# Side-chain recognition between a minibinder and peptide deformylase

Peptide deformylase removes the formyl group from the start of newly made bacterial proteins. The target here was the enzyme from Chloroflexota, and the site was a surface made mostly of loops, with adjoining stretches of helix and strand. All structures and outcomes below are unverified predictions from a structural model.

Target sequence: MAVREILIYPQSKNELRAKSQPVEKIDKSLKHLIADLKDTLQAHENGIGLASPQINVHKQVVIVCLGYEQEGEWVTGPPEALINPRVIEAGDERRDFDGCLSFPGLYGETIRPHLLRVTGLDEQGQPFDRYYEGFNAVVVHHEIDHLEGVLFIDRVQSAKDLYTLEKNTRGQTIRVPFNAKIPG

Starting binder, 63 residues: MWTEEDFKDFEQSIIRLLRYMRENGLNFGKDMERFFEIFRELFIENGMDTESLDESYRAILKE

This is the structural model for those sequences.
């Protein structure tokens, strides 16, 4: 079990764009991959999802930290693995925050389903059929995209929706859009 | 999904952001280069010519 190197776009674009293959059996190799993905995700303070191809392993395994809004803040839960996940229903497309550990410092707003039905296997190999809503649907949809070589920048509608996160003089995190007026 | 006009607008936005970062002492030397490399590859992946983007970036570096 180890923290793995996360592949960075564009240096590793071929690996990030490659499709991942289904997991055929729940074995020791898969359990090691899941442990590595969880360790790698948890080593990054702001990470709430990670897909197997991001550590150069092209299997259909993703890790998500699902959560809920509490008192105006998003509270994340523990990492869980989704194996061979497949979207079978999607709806309620909305704009929401997006970003990716493979694009350090770059963020954007994407349009993704906020109602998502997914089937797959859990860590114990048990079939699941789950509905995800709101930002949880965004997280799950984002990670499943990675298994098809789809990156969050593909779902940004315009360059105007990209931004960086900076600290103001009061230490608050603010969005600096690429198309914002520059103070002057 | 982006049109040629979208990429032109994006180039202008990239140039403004990179210049803003430099002028405000946001010393992201590697970050400026990293963002430029990301955006340049986006142009390439979408079949867009990078000559204008490259020239603009070089001009920012000379400032």
């Amino acid at each position: 079990m180890a923290v793995r190197e996360i592949l960075i776009y564009p240096q590793s674009k071929n690996e990030l764009r490659a499709k991942s293959q289904p997991v055929e059996k729940i074995d020791k190799s898969l359990k090691h991959l899941i442990a590595d993905l969880k360790d790698t995700l948890q080593a990054h303070e702001n990470g709430i999802g990670l897909a197997s191809p991001q550590i150069n392993v092209h299997k259909q395994v993703v890790i998500v930290c699902l959560g809920y809004e509490q008192e105006g803040e998003w509270v994340t839960g523990p990492p869980e693995a989704l194996i061979n996940p497949r979207v079978i229903e999607a709806g309620d497309e909305r704009r929401d925050f997006d970003g990716c550990l493979s694009f350090p410092g770059l963020y954007g707003e994407t349009i993704r389903p906020h109602l998502l039905r997914v089937t797959g296997l859990d860590e114990q190999g048990q079939p699941f059929d789950r509905y995800y809503e709101g930002f949880n649907a965004v997280v799950v949809h984002h990670e499943i995209d990675h298994l098809e070589g789809v990156l969050f920048i593909d779902r940004v509608q315009s360059a105007k929706d990209l931004y960086t996160l900076e600290k103001n003089t009061r230490g608050q995190t603010i969005r600096v859009p690429f198309n914002a007026k520059i103070p002057g | 999904m982006w049109t040629e006009e979208d990429f032109k607008d994006f180039e202008q936005s990239i140039i403004r952001l990179l210049r803003y970062m430099r002028e405000n002492g946001l010393n992201f030397g590697k970050d400026m280069e990293r963002f430029f490399e990301i955006f340049r590859e986006l142009f390439i992946e979408n079949g867009m010519d990078t000559e204008s983007l490259d020239e603009s970036y070089r001009a920012i570096l000379k400032e």

The binder met the site mainly through its N-terminal loop and first two helices. Each variant was made from the best design so far, called the template, and compared with it.

## F10T and E41D

Predicted affinity after F10T and E41D stood below that of the template. Binder F10 had rested against target A159, L162 and F178, while binder E41 had formed a salt bridge with target K13. The variant could not be placed reliably. Both side chains became shorter, and either may have lost its reach.

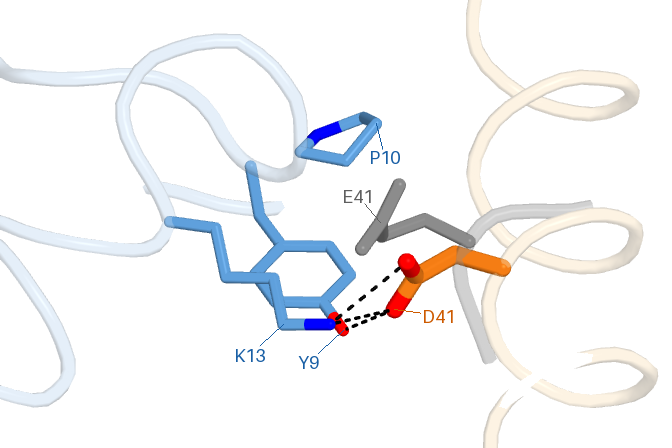
E41D beside target Y9, P10 and K13, with the old side chain gray, the new one orange and target residues blue. The close-ups each come from a single predicted structure, whose polar contacts are dashed; the text counts only contacts that most of the models share.

## S13W, Y20F and E45D

S13W, Y20F and E45D together were predicted to reduce affinity. In the template, binder S13 lay against target F178 and N179, and binder Y20 against target I182. Binder E45 hydrogen-bonded to target Y9 and paired with target R17. No dependable binding mode emerged, leaving crowding by tryptophan and the shorter reach of aspartate as possible causes.

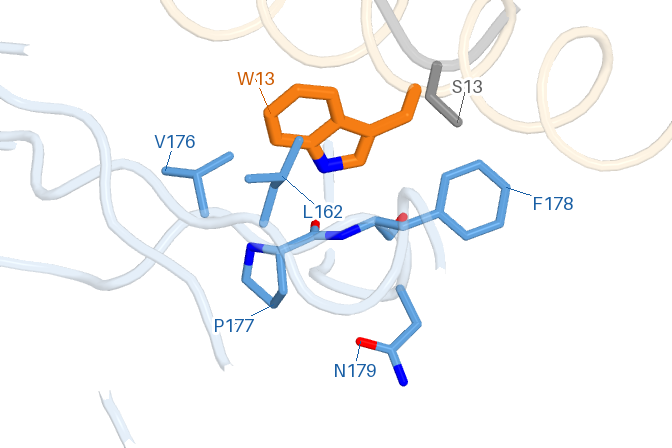
S13W near target L162, P177, F178 and N179.

## L26H and F35A

With L26H and F35A, computed affinity fell sharply, and the binder's position became uncertain. Binder L26 had made no lasting contact, whereas binder F35 had covered target G105, L106 and T164. Removing that ring was the likelier cause, although histidine could have disturbed the binder's loop.

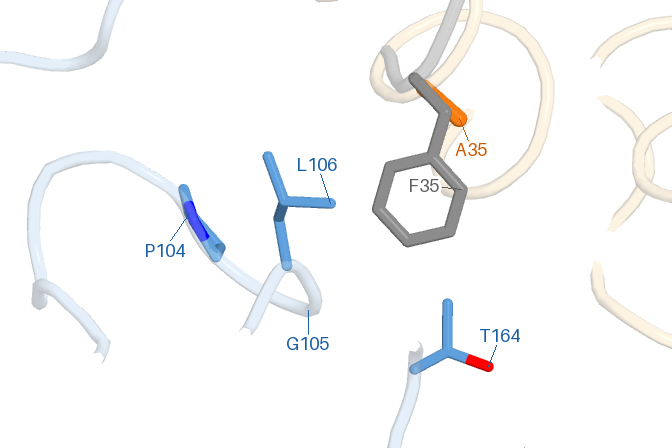
F35A near target P104, G105, L106 and T164.

## K30T and L42I

Modelled affinity after K30T and L42I stood above the template's, and both were carried forward. Binder T30 grazed target P104 and G105, where lysine had made no persistent contact. Binder I42 touched target I153 as leucine had, and binder R34 lost its hydrogen bond to the backbone of target P104. These small shifts did not clearly explain the gain.

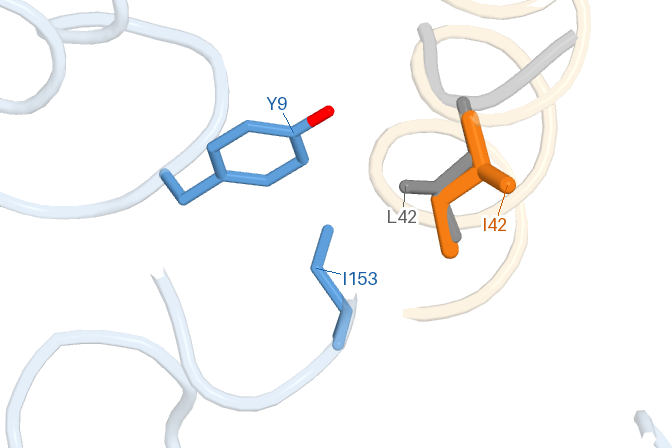
L42I beside target Y9 and I153.

## S13D and I38M

S13D with I38M was predicted to enhance affinity, and this variant became the template. Binder D13 touched target F178 and N179, where serine in the template reached only N179. Binder M38 kept isoleucine's contacts with target Y9 and F103 and added L106. The longer, flexible methionine plausibly fitted this hydrophobic patch better, although neither mutation was tried alone.

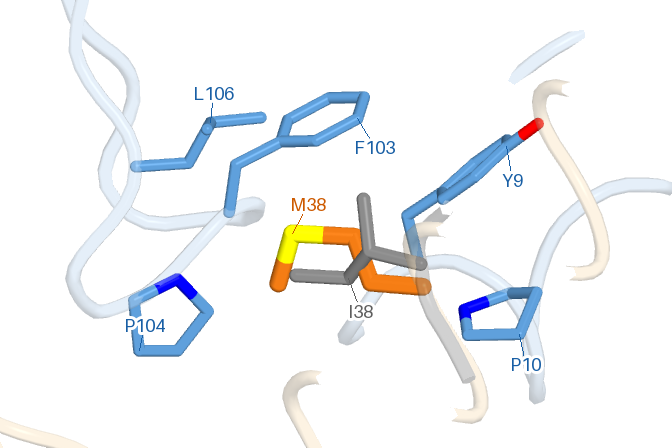
I38M among target Y9, F103 and L106.

## F28M, M38Q and E45N

Expected affinity dropped steeply after F28M, M38Q and E45N, and no reliable complex was obtained. Binder F28 had lain against target T164 and E166. Glutamine at binder position 38 offered a polar amide to the hydrophobic patch, and asparagine at 45 lacked the charge to pair with target R17. Any of these changes could have contributed.

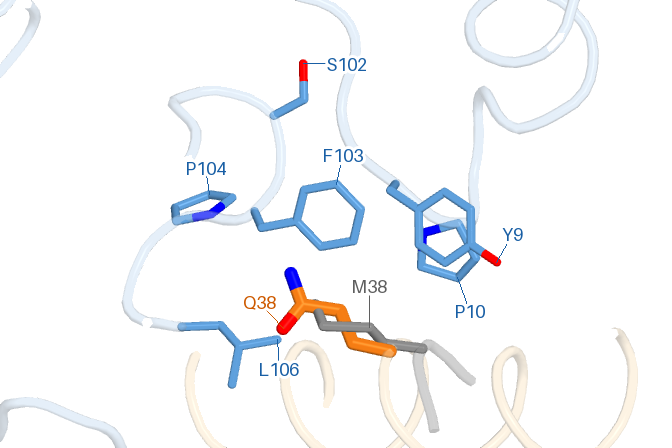
M38Q among target Y9, F103 and L106.

## G29P, F39I and E41Y

G29P, F39I and E41Y left predicted affinity below that of the template. Binder P29 touched target G105, where glycine had skimmed P104. Binder I39 lost phenylalanine's contacts with target L106 and F178. Binder Y41 stayed against target Y9, P10 and K13 and gained a backbone hydrogen bond with Y9, but gave up the salt bridge. The losses apparently outweighed the additions.

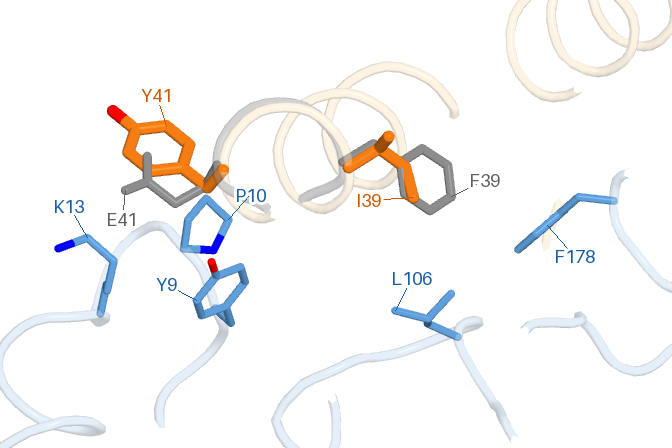
E41Y and F39I with target Y9, P10, K13, L106 and F178.

## L17K, L26D and F28Y

L17K, L26D and F28Y were predicted to strengthen binding, and all were retained. Like leucine, binder K17 lay against target F178, but it also hydrogen-bonded to target T164 and formed a salt bridge with E166. Binder Y28 kept the ring contacts with target T164 and E166 and added a hydrogen bond to the latter. Binder position 26 stayed out of the interface. Polar tips on otherwise nonpolar side chains seemed to suit this strand.

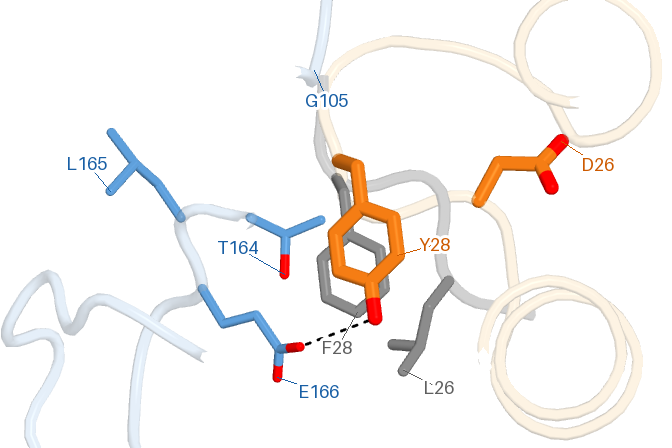
F28Y and L26D with target G105, T164 and E166.

## I14A

Computed affinity improved with I14A alone, which joined the template. Binder A14 touched target F178, which the larger isoleucine had not consistently done. Binder W2 gained contact with target I153 and binder D6 a hydrogen bond to target S158, while binder K17 lost its hydrogen bond to target T164. The smaller side chain may have let the first helix settle more favorably.

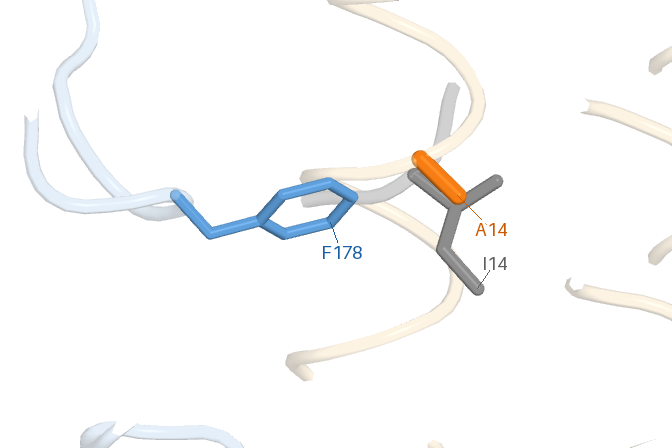
I14A beside target F178.

## F10L and R16E

Predicted affinity after F10L and R16E stood far below the template's. Binder L10 retained target A159 but lost L162 and F178, suggesting that leucine could not replace the broad aromatic ring. Binder E16 lost arginine's contact with target K181, despite offering the opposite charge to that lysine. Binder A14 also parted from target F178.

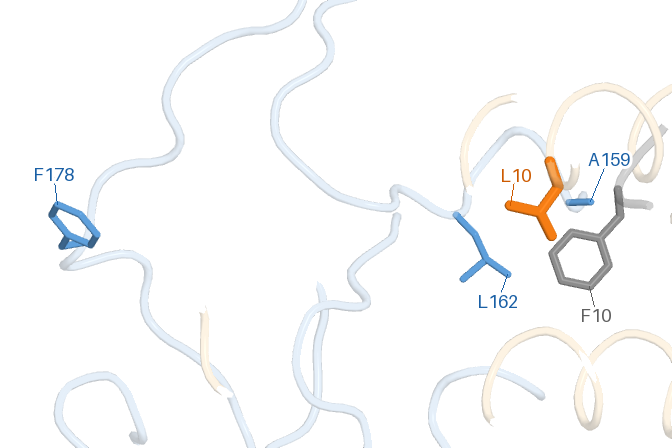
F10L near target A159, L162 and F178.

## R16F and F39I

The pair R16F and F39I was predicted to reduce affinity. Binder F16 touched target K181 as arginine had, but binder I39 only brushed target F178, and binder M38 lost target P104. Both variants carrying F39I had now fared worse, which suggested, without isolating the effect, that isoleucine was too short here.

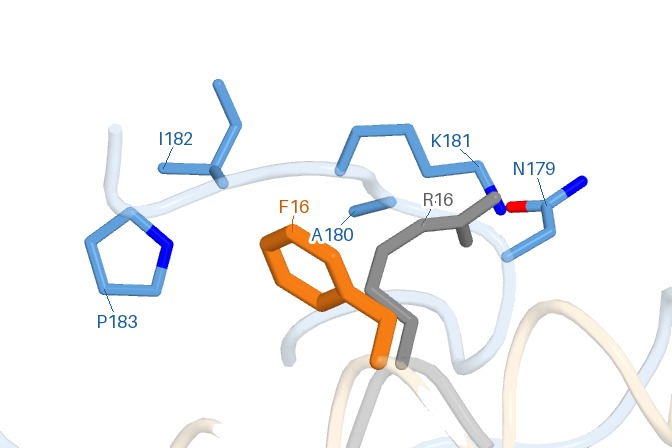
R16F near target A180, K181 and I182.

## F10D, F39E and E41K

Modelled affinity was greatly reduced by F10D, F39E and E41K, and the variant found no convincing placement. Carboxylates replaced the binder rings that had flanked target F178, and lysine replaced the binder's acidic partner for target K13. The cost of burying charge and repulsion between lysines were both plausible explanations.

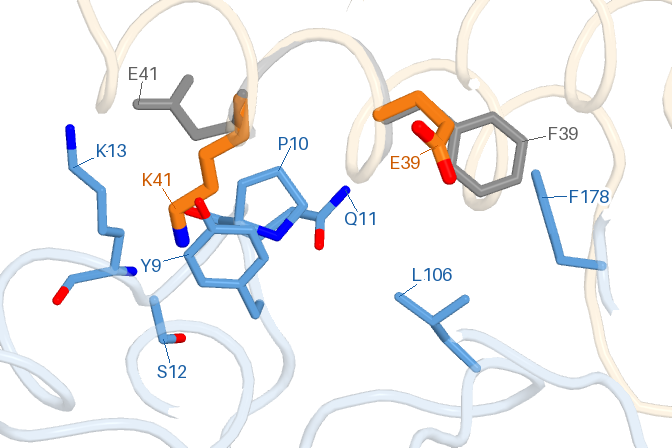
E41K and F39E, with the variant laid onto the template's pose, near target Y9, K13, L106 and F178.

## R16E, Y20E and M38E

After R16E, Y20E and M38E, expected affinity stood far below that of the template. Binder R16 and Y20 had touched target K181 and P183 respectively, and binder M38 had nestled among target Y9, F103, P104 and L106. The new contacts could not be determined, but glutamate seemed particularly ill suited to that last, nonpolar setting.

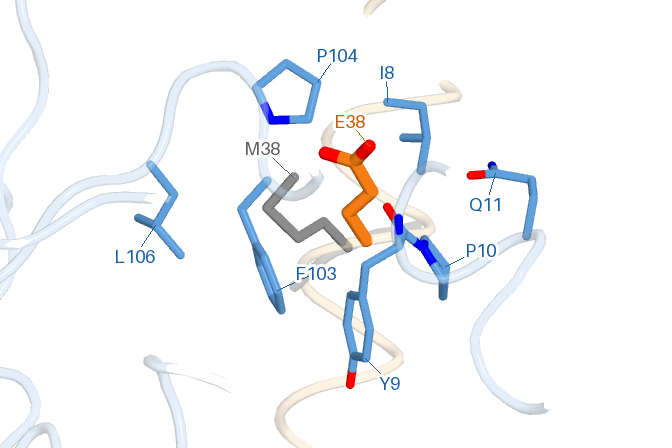
M38E, with the variant laid onto the template's pose, among target Y9, F103, P104 and L106.

## W2Y and G29A

W2Y with G29A was predicted to weaken binding greatly. Binder Y2 touched target V156, S158 and A159, but lost tryptophan's contacts with I153 and L162 and its hydrogen bond to the V156 backbone. Binder A29 lost glycine's faint contact with target P104, and neighboring Y28 no longer rested on target T164 and E166. Either the smaller ring or an altered binder loop could have been responsible.

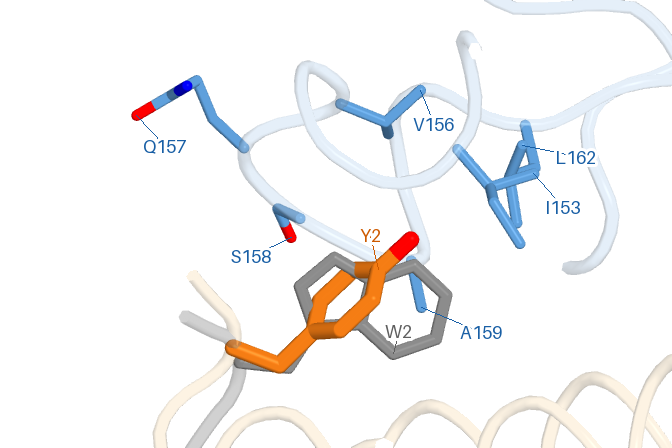
W2Y among target I153, V156, S158, A159 and L162.

## R34L

Computed affinity fell sharply after R34L alone. Binder L34 reached target I8 and P104, where arginine in the template had no stable contact. Farther away, binder W2 lost target I153, binder A14 lost target F178, and binder D6 lost its hydrogen bond to target S158. A local gain thus came with distant losses, perhaps because the binder shifted.

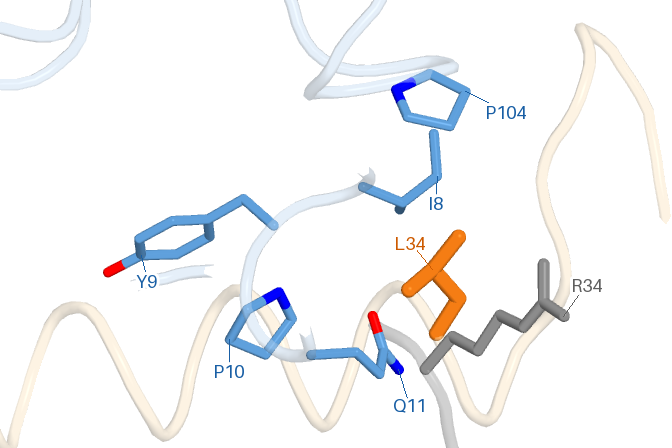
R34L near target I8 and P104.

## D6E, N27F and R34L

Predicted affinity after D6E, N27F and R34L stood above the template's, and all were kept. Binder E6 preserved the hydrogen bond to target S158 and also lay against it, but lost aspartate's salt bridge with K160. Binder F27 reached target E166 and P183, where asparagine had made no lasting contact, and binder L34 touched target I8. Binder K17 gained a hydrogen bond to the backbone of target F178. Since R34L alone had been unfavorable, the gain presumably depended on one or both of its companions.

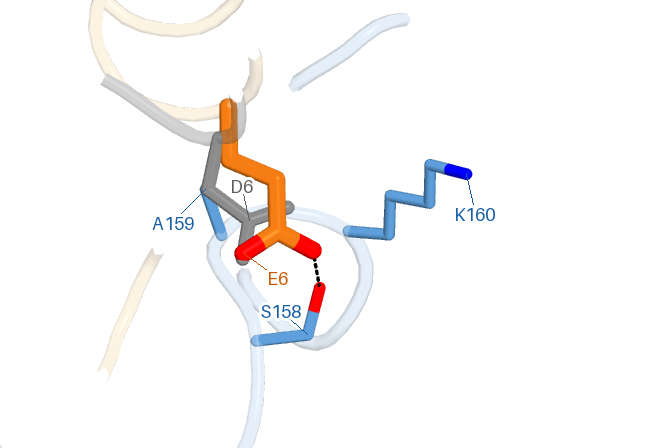
D6E beside target S158, A159 and K160.

## The resulting design

This last variant was the best overall, with a confidently modelled interface and predicted affinity far above that of the start. It carried D6E, S13D, I14A, L17K, L26D, N27F, F28Y, K30T, R34L, I38M and L42I.

Final sequence: MWTEEEFKDFEQDAIRKLRYMRENGDFYGTDMELFFEMFREIFIENGMDTESLDESYRAILKE

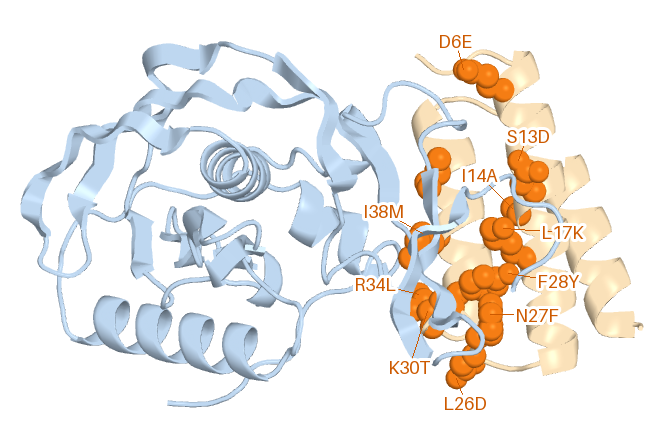
The final complex, with the target pale blue, the binder pale orange and side chains that differ from the start as orange spheres.

## What the target wants from a binder

The predictions favored large hydrophobic side chains at the heart of the interface. Binder W2 spanned target I153 to L162, binder F10 and F39 flanked target F178, and binder F35 covered target G105 and L106. Flexible, nonpolar binder M38 suited the patch around target Y9 and F103, while small binder A14 was preferred beside target F178.

At the margins, the predictions favored glutamates at binder positions 41 and 45, facing target K13 and R17. Binder K17 and aromatic rings at 27 and 28 suited the region around target T164 and E166.

The changes to avoid, by these predictions, were shrinking the aromatic anchors, putting polar or charged groups at binder position 38, and shortening or replacing those glutamates. Most of these preferences were inferred from combined mutations, and R34L showed that a mutation's predicted value could depend on the others around it.